Q: What does a binder have to offer a protein whose only tryptophan sits in the middle of the site? The target is small ribosomal subunit protein bS6, from bacteria, and the starting point is a 73-residue minibinder.
Target: MERKYEGCFLLKTELTDEENEQEISFIEGQISNNGGKIVNNEIWGKKYLAYPIKKKTEAFYYFVYFTALPDSLALITEGLRRRENILRYLFLQRKRFPDLEKKEQV
Starting design: QEEEEEEEIVVFYDLEFFLHYILVLIDALREGRGRYSREEIREELEDYLRYARKEGDEEMLRRGRKVEEEFFQ

Predicted structure:
């Protein structure tokens, strides 16, 4: 059965707006091309980290909400590991998607 | 039939990032931008603590408990 997932991605802060959009398109393409169905996303932009990650004190935050089969998640993540501009990512299985009424205009 | 709410598969690099994610959610909630309720974030923190205990990572467990006490007690 398809499951609900949230993906949290941290990108390098030195990326231009265009480079950020390209990484986001790549992420979304990995999801869509491997059986995922994107429901929504959130772009939070650059934020200071409350806790350093690999000595970095800030990162660019991108969230994506999608459905996929659990087996498809491995395929989705395979291509992501080679992207140097993606510092970290995390996928969480969710019971529900958050209400993104103000962020749906992405 | 399993209880999906009881078990979650989390794909992450390390506990450090999982805790950071939780802190980001807390910051968003405090700024009025949060997409998750305070209770939902506390549940995520409880999942984090469960993973930290399973890994036997005393430092990350201590850090997680501190976050719980500072923001949810």
């Amino acid at each position: 059965m398809e499951r609900k997932y949230e993906g949290c991605f941290l990108l390098k802060t030195e990326l231009t707006d265009e480079e950020n959009e390209q990484e986001i398109s790549f992420i979304e393409g990995q999801i869509s091309n491997n059986g995922g169905k994107i429901v929504n996303n959130e772009i939070w932009g650059k934020k200071y980290l409350a806790y350093p990650i690999k000595k970095k004190t800030e990162a660019f935050y991108y969230f994506v909400y999608f459905t996929a089969l659990p087996d498809s998640l491995a395929l989705i993540t395979e291509g992501l590991r080679r992207r140097e501009n993606i510092l970290r990512y995390l996928f969480l299985q969710r019971k529900r998607f958050p209400d993104l009424e103000k962020k749906e205009q992405v | 039939q399993e209880e999906e709410e009881e078990e979650e598969i989390v794909v992450f690099y390390d506990l450090e990032f999982f805790l950071h994610y939780i802190l980001v959610l807390i910051d968003a909630l405090r700024e009025g931008r949060g997409r998750y309720s305070r209770e939902e974030i506390r549940e995520e923190l409880e999942d984090y603590l469960r993973y930290a205990r399973k890994e036997g990572d005393e430092e990350m467990l201590r850090r997680g408990r501190k976050v719980e006490e500072e923001f949810f007690q």

A: Something greasy, to begin with. In the starting model, the binder's Val24 and Ala28, both on its first helix, lie against the target's Trp44. Around that tryptophan the target shows a mostly hydrophobic sheet, including Cys8, Phe63, Leu90 and Leu92, bordered by charged residues such as Arg88, Arg94 and Lys95. The binder's first strand runs along target residues 90 to 93, and its first helix covers the sheet. Everything said here about structure or binding comes from computation, not from measurement.

Q: Round one is E16V + R35Q + E44D. Residue 16 opens the binder's helix 1, 35 is in the loop after it, and 44 is on helix 2. How does it fare?

A: The trio scores level with the baseline, which stays as it is. Arg35 gives up its salt bridge with the target's Glu42, but Gln35 forms hydrogen bonds to Glu42 and Tyr65. Val16 still touches Tyr51 without Glu16's hydrogen bond, and Asp44 keeps the salt bridge to Arg94. The new polar contacts may offset the lost ones.

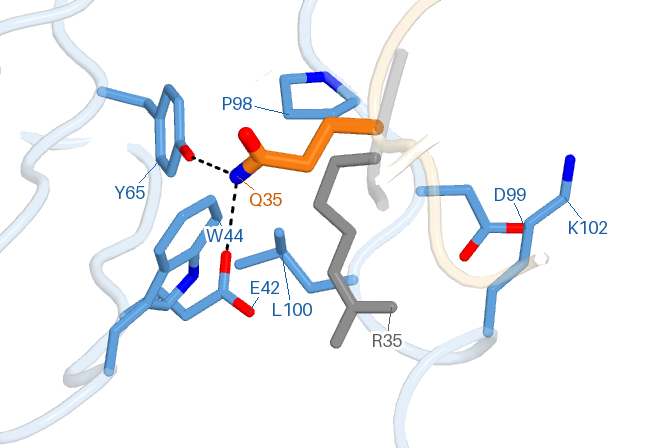
R35Q, with the old side chain gray, the new one orange, and the target's Glu42, Trp44, Tyr65, Pro98, Asp99, Leu100 and Lys102 blue. In every panel, a dashed line is a polar contact in that particular model; the text goes by what most predictions agree on, which may be fewer bonds.

Q: Next, V11R + L23K + E40W: one substitution in the strand, one on helix 1, one on helix 2?

A: This scores far below the baseline, and none of it is kept. The model no longer settles on a way for the binder to dock, so there are no new contacts to read. Before, Val11 lies on the target's Phe91 and pairs with it through the backbone, Leu23 sits loosely near Ala50, and Glu40 forms a salt bridge with Arg96. Positive charge probably suits the greasy Phe91 poorly, but the round can't say which substitution does the harm.

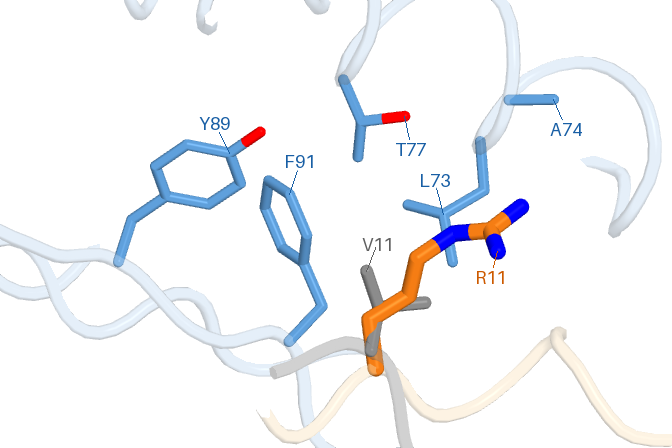
V11R, near the target's Leu73, Ala74, Thr77, Tyr89 and Phe91.

Q: H20N comes alone, in the middle of helix 1. What does it do?

A: It is predicted to bind better, and Asn20 joins the baseline. His20 touches the target's Leu49 and Ile53 and hydrogen-bonds to Tyr61. Asn20 keeps Leu49, loses the other two, and uses its side chain to hydrogen-bond to the backbone of Ala50 and Tyr51. A small amide is probably a good match for the polar backbone of that loop.

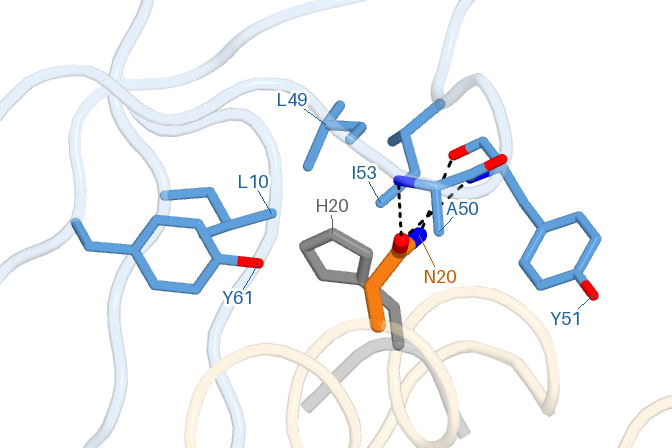
H20N, near the target's Leu10, Leu49, Ala50, Tyr51, Ile53 and Tyr61.

Q: F12V trims a side chain at the end of the binder's strand. Does that matter?

A: Greatly: the design scores far below the baseline, so Phe12 stays. Yet neither side chain does much directly. Phe12 is only loosely near the target's Tyr89 and Leu90, and Val12 is much the same beside Leu90 and Phe91. Elsewhere, the backbone hydrogen bonds from the binder's Glu8 to Gln93 and Val10 to Phe91 disappear. The smaller side chain may anchor the strand less well, though the contacts don't account for so large a drop.

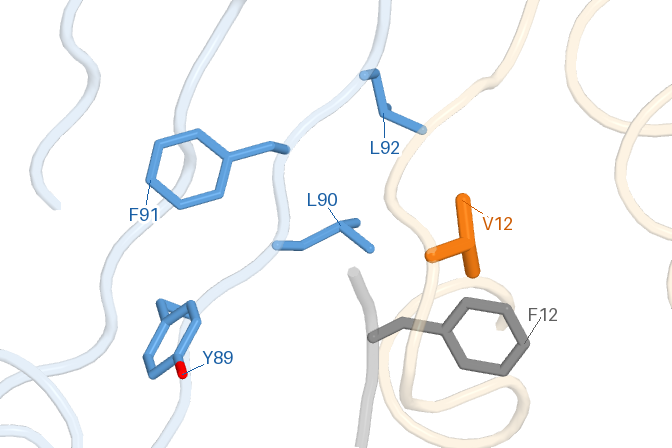
F12V, near the target's Tyr89, Leu90, Phe91 and Leu92.

Q: Then Y13V + Y21L + R63K, touching the loop after the strand, helix 1 and helix 3?

A: Together they are predicted to bind worse, and the baseline holds. Tyr13 loses its contact with the target's Arg88 and Tyr89, and Lys63 loses Arg63's contact with Tyr51. Leu21 still touches Cys8 and Phe63, but a leucine side chain cannot replace Tyr21's hydrogen bonds to Glu6 and Arg94. The whole binder also shifts, so the blame can't be divided.

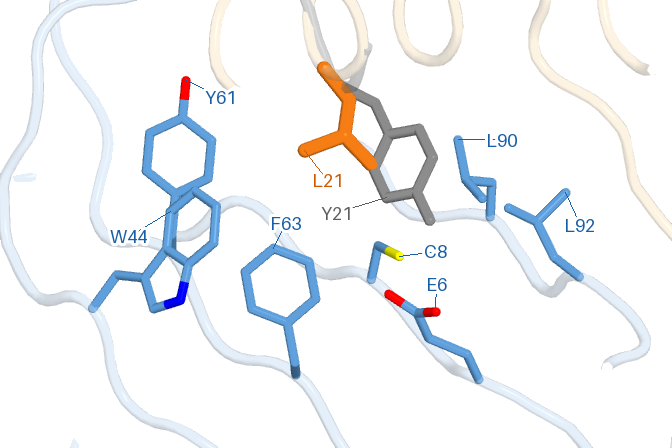
Y21L, near the target's Glu6, Cys8, Trp44, Tyr61, Phe63, Leu90 and Leu92.

Q: What about F12Y + F17W + R63H, which keeps rings at all three positions or adds one?

A: It scores far below the baseline and is dropped. The contacts don't explain why. Trp17, near the start of helix 1, keeps every target contact of Phe17, from Cys8 and Leu10 to Leu90, and adds Tyr61. His63 stays against Tyr51, while Tyr12 loses only a slight touch. The extra bulk of tryptophan may be hard to accommodate, but that is a guess about one of three substitutions.

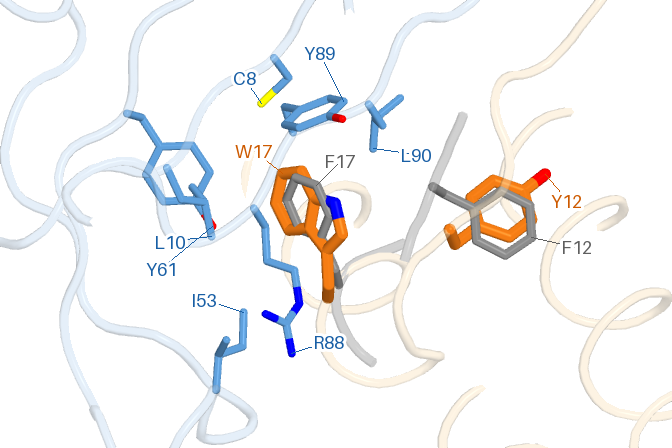
F17W and F12Y, near the target's Cys8, Leu10, Ile53, Tyr61, Arg88, Tyr89 and Leu90.

Q: F17L + V24L makes one helix 1 side chain smaller and another larger. Where does that land?

A: Level with the baseline, which doesn't change. Leu17 keeps the target's Leu10, Arg88, Tyr89 and Leu90 but lets go of Cys8 and Ile53. Leu24 keeps Trp44 and Tyr61 and adds Lys47. Hydrophobic contact gained at 24 may roughly pay for what is lost at 17.

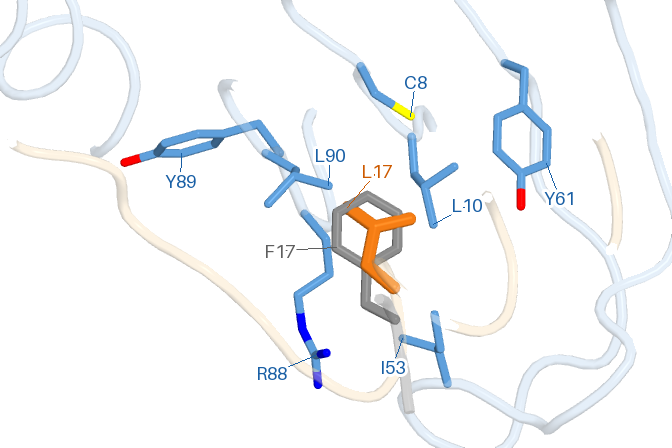
F17L, near the target's Cys8, Leu10, Ile53, Tyr61, Arg88, Tyr89 and Leu90.

Q: And E6D, in the binder's leading loop?

A: There is no real difference in score, so Glu6 stays for now. The binder's Glu6 only grazes the target's Gln93, and Asp6 reaches nothing. The charge is the same and the side chain merely shorter, which probably explains the small effect, even though the model also drops two backbone hydrogen bonds along the strand.

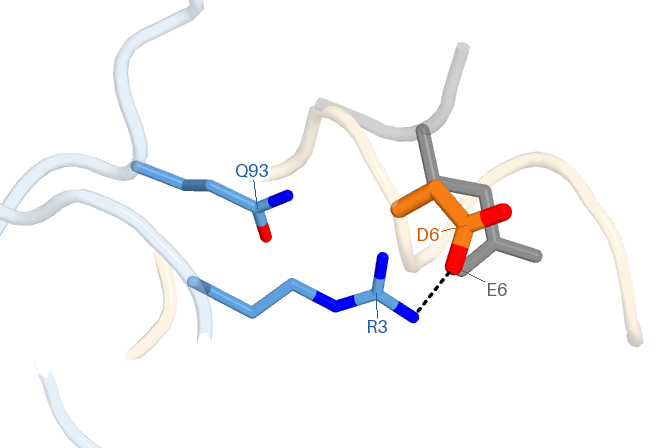
E6D, near the target's Arg3 and Gln93.

Q: E7I swaps the neighboring acid for a greasy side chain. Is that an improvement?

A: No, it is predicted to bind worse, and Glu7 remains. In this baseline Glu7 lies against the target's Lys95 and forms a salt bridge with it. Ile7 has only a light touch on Gln93. An uncharged side chain can't answer a lysine, which is the likely reason.

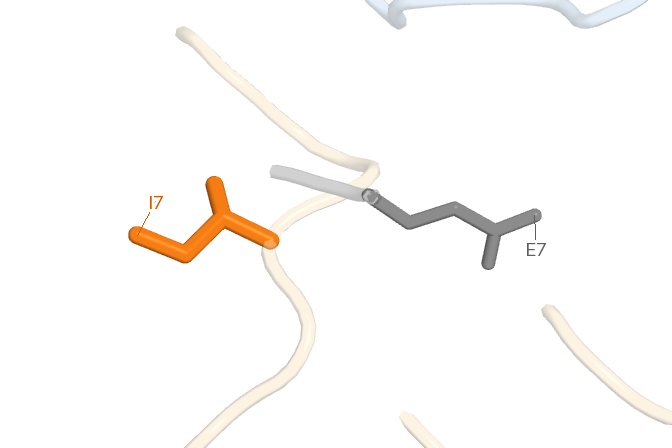
E7I, with the old binder laid onto the new pose; no target residue is close enough to be drawn.

Q: Y21F removes a single hydroxyl from helix 1. Does one oxygen count?

A: It appears to count heavily: the design scores far below the baseline, so Tyr21 stays. Tyr21 hydrogen-bonds to the target's Glu6 and Arg94 while resting on Cys8, Phe63, Leu90 and Leu92. Phe21 keeps only Cys8 and Phe63. Since the ring is still there, the missing hydroxyl is the likely cause.

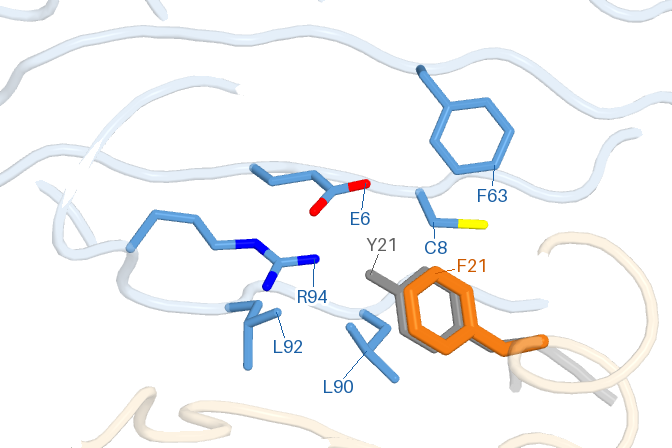
Y21F, near the target's Glu6, Cys8, Phe63, Leu90, Leu92 and Arg94.

Q: E8Q + V11T + Y21L spreads its substitutions over the loop, strand and helix 1. The verdict?

A: Below the baseline, and not carried forward. Gln8 loses Glu8's backbone hydrogen bond to the target's Gln93. Thr11 loses its own backbone bond to Phe91 and most of Val11's hydrophobic contact, and Leu21 again lacks the hydrogen bonds to Glu6 and Arg94. Each loss could contribute, and this round doesn't separate them.

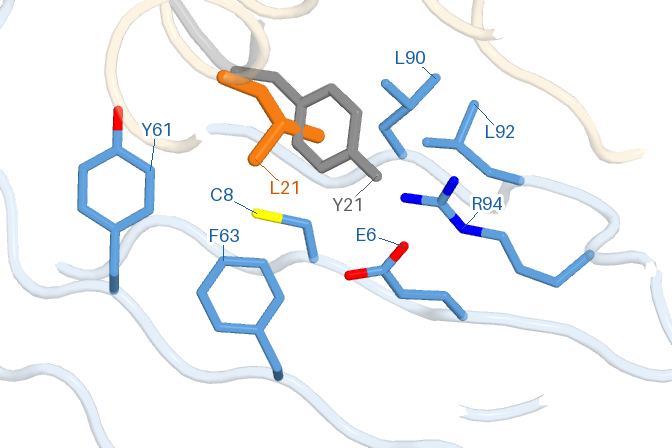
Y21L, near the target's Glu6, Cys8, Tyr61, Phe63, Leu90, Leu92 and Arg94.

Q: E16D + V24L shortens an acid at the start of helix 1 and lengthens a hydrophobic side chain further along. What follows?

A: The pair scores above the baseline, and both substitutions are carried forward. Glu16 has little to do beside the target's Pro52, whereas Asp16 forms a salt bridge with Arg88 and touches Ile53. Leu24 keeps Trp44 and Tyr61 and extends to Lys47 and Phe63. Opposite charges at 16 and more hydrophobic surface at 24 both plausibly help, in unknown shares.

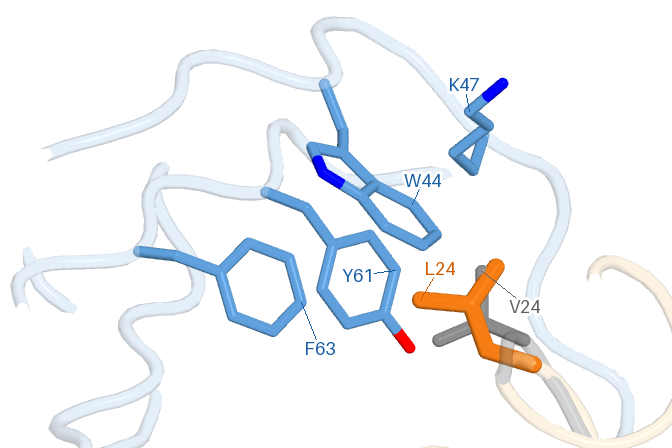
V24L, near the target's Trp44, Lys47, Tyr61 and Phe63.

Q: With Leu24 now in place, F12A + Y21E + L24M revisits three positions. How does it do?

A: It is predicted to bind far worse, so the baseline stands. Phe12 now rests on the target's Leu73, Thr77 and Phe91, and Ala12 loses nearly all of that. Glu21 gains a salt bridge with Arg94 but places its negative charge near Glu6, probably an unfavorable neighbor. Met24 gives up Phe63. The damage can't be assigned to one of them.

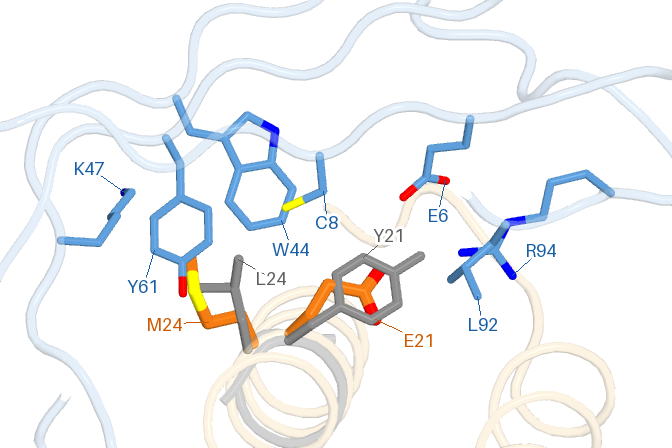
Y21E and L24M, near the target's Glu6, Cys8, Trp44, Lys47, Tyr61, Leu92 and Arg94.

Q: R33Y, in the loop after helix 1, removes a positive charge close to the target's Lys47. Does it pay?

A: Not noticeably; it scores about even, and Arg33 stays. Tyr33 touches Trp44 and hydrogen-bonds to Lys47, which looks healthier than two like charges side by side. The contacts don't explain why the prediction fails to rise.

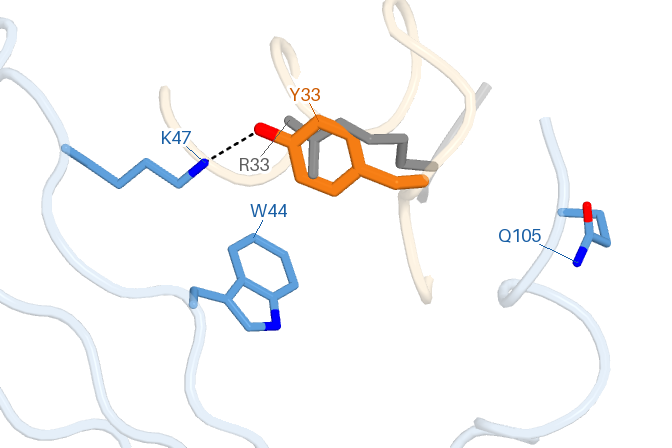
R33Y, near the target's Trp44, Lys47 and Gln105.

Q: E6D returns, now as E6D + D14T + E44N, with the other two in the loop before helix 1 and on helix 2. The result?

A: This trio scores above the baseline, and all three substitutions are kept. Thr14 replaces Asp14's salt bridge to the target's Arg88 with a hydrogen bond, and Asn44 does likewise with Arg94. Asp6 touches nothing, as Glu6 did. Arg88 may spare one acid because the binder's Asp16 can still pair with it, but the gain belongs to the set.

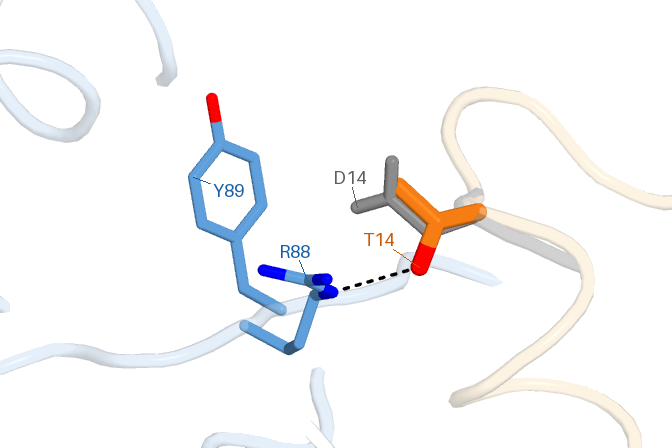
D14T, near the target's Arg88 and Tyr89.

Q: F12V also comes back, within I9E + F12V + L25Q. Does company change anything?

A: This time the design is predicted to bind better, and all three enter the baseline. Glu9 keeps its strand's backbone pairing with the target's Gln93. Val12 keeps the backbone bond to Phe91 and lies against Tyr89 and Phe91, while Gln25 makes only loose contacts. Nearby, the binder's Glu8 gains a salt bridge with Arg94. Alone, on an earlier baseline, F12V falls far short, so its effect seems to depend on its surroundings.

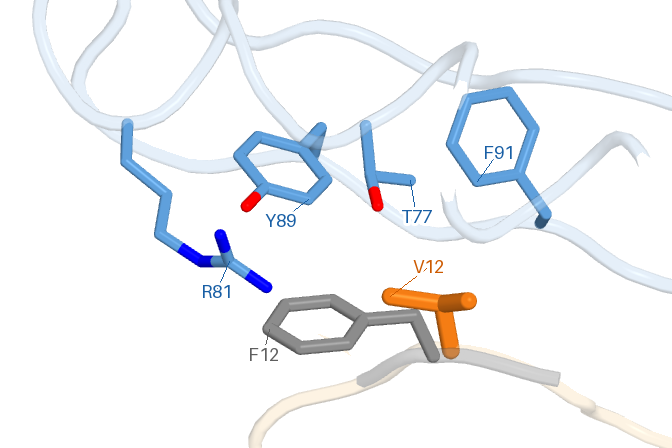
F12V, near the target's Thr77, Arg81, Tyr89 and Phe91.

Q: E7H tries position 7 again. Is Glu7 still needed?

A: The score hardly moves, and Glu7 stays. In this baseline it no longer pairs with the target's Lys95; only its backbone reaches Gln93. His7 loses that bond, while the binder's Tyr36 gains a hydrogen bond to Arg94 and contact with Pro98, which may compensate.

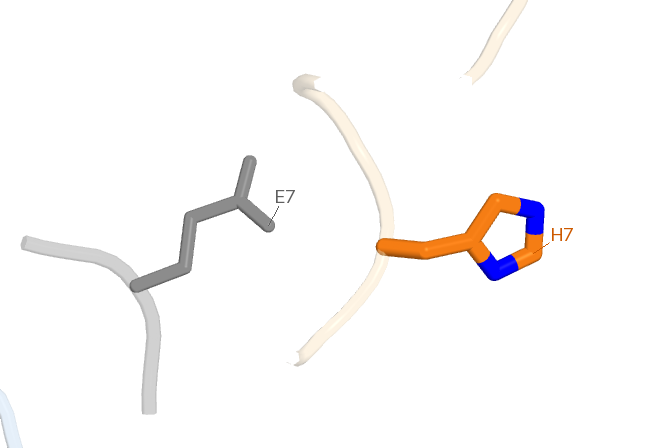
E7H, with the old binder laid onto the new pose; no target residue is close enough to be drawn.

Q: E8Q + L23F + G32N: a loop acid neutralized, a helix 1 side chain enlarged, and a loop glycine replaced?

A: Again a tie, with nothing carried forward. Gln8 loses Glu8's salt bridge with the target's Arg94 and its hold on Lys95, touching Leu92 instead. Phe23 keeps Leu23's contacts with Ala50 and Tyr51, and position 32 touches nothing either way. The contacts don't make clear what balances the lost charge pairing.

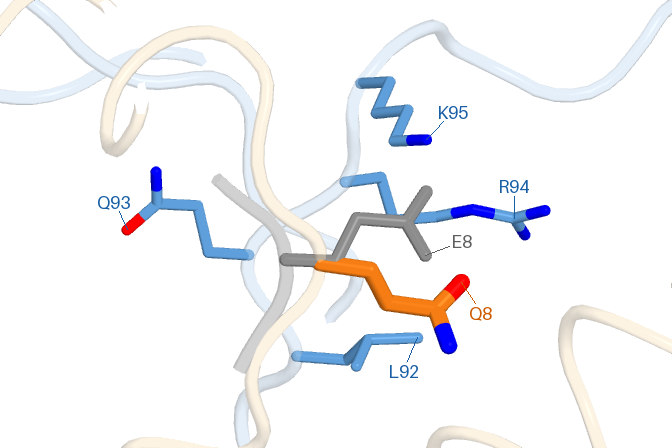
E8Q, near the target's Leu92, Gln93, Arg94 and Lys95.

Q: And E5S + E7H + F17L?

A: It matches the baseline without passing it, so the baseline stays. Ser5 loses a salt bridge with the target's Arg3, and His7 loses the backbone bond to Gln93. Leu17 keeps Leu10, Arg88, Tyr89 and Leu90 but not Cys8, Ile53 or Tyr61. More is lost than gained, so the contacts don't explain the tie.

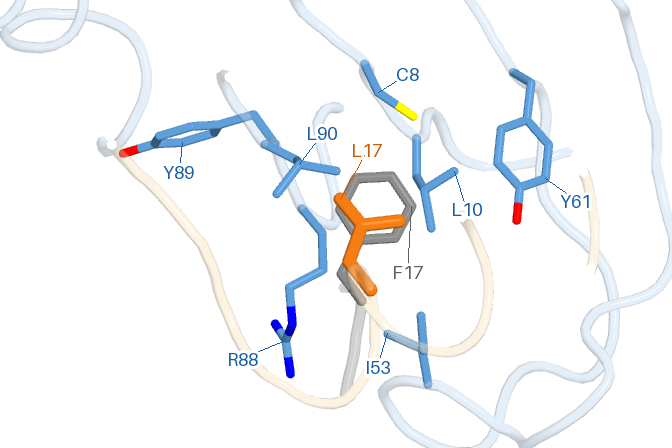
F17L, near the target's Cys8, Leu10, Ile53, Tyr61, Arg88, Tyr89 and Leu90.

Q: Which design finishes on top?

A: The one reached with I9E + F12V + L25Q. It also carries H20N, E16D, V24L, E6D, D14T and E44N, and it is predicted to bind far better than the start.
Final design: QEEEEDEEEVVVYTLDFFLNYILLQIDALREGRGRYSREEIRENLEDYLRYARKEGDEEMLRRGRKVEEEFFQ

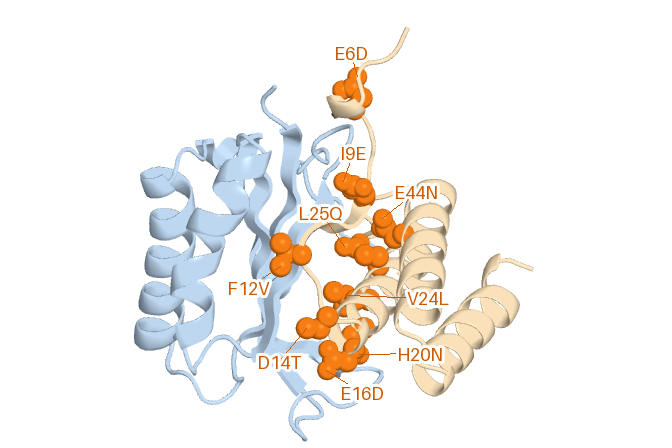
The whole final complex, with the target pale blue, the binder pale orange, and the side chains that differ from the start as orange spheres.

Q: So what does this target want from a binder?

A: The predictions favor a helix that is greasy in the middle and polar where the target is. Position 21 is the clearest case: it wants tyrosine, whose ring covers Cys8 and Phe63 while its hydroxyl serves Glu6 and Arg94. Phenylalanine alone costs a great deal, and the rounds with leucine or glutamate there also fall short. Position 24 suits leucine against Trp44, Tyr61 and Phe63, though its gain comes alongside E16D. Position 20 favors a small amide that can bond to the backbone of Ala50 and Tyr51. Position 17 wants a sizable hydrophobic side chain; leucine ties in two mixed rounds, while tryptophan appears only in a losing one.

In the strand, valine at 11 looks sound, and arginine or threonine there appears only in losing mixtures. Position 12 depends on context, since valine fails alone and later succeeds in company. Around the edge, Arg88, Arg94 and Lys95 call for acids or hydrogen-bonding side chains: aspartate at 16, threonine at 14, asparagine at 44 and glutamate at 8, although glutamine at 8 ties in one mixed round. What to avoid, above all, is losing the hydroxyl at 21. A greasy side chain facing Lys95 from position 7 is also disfavored, at least while that salt bridge exists.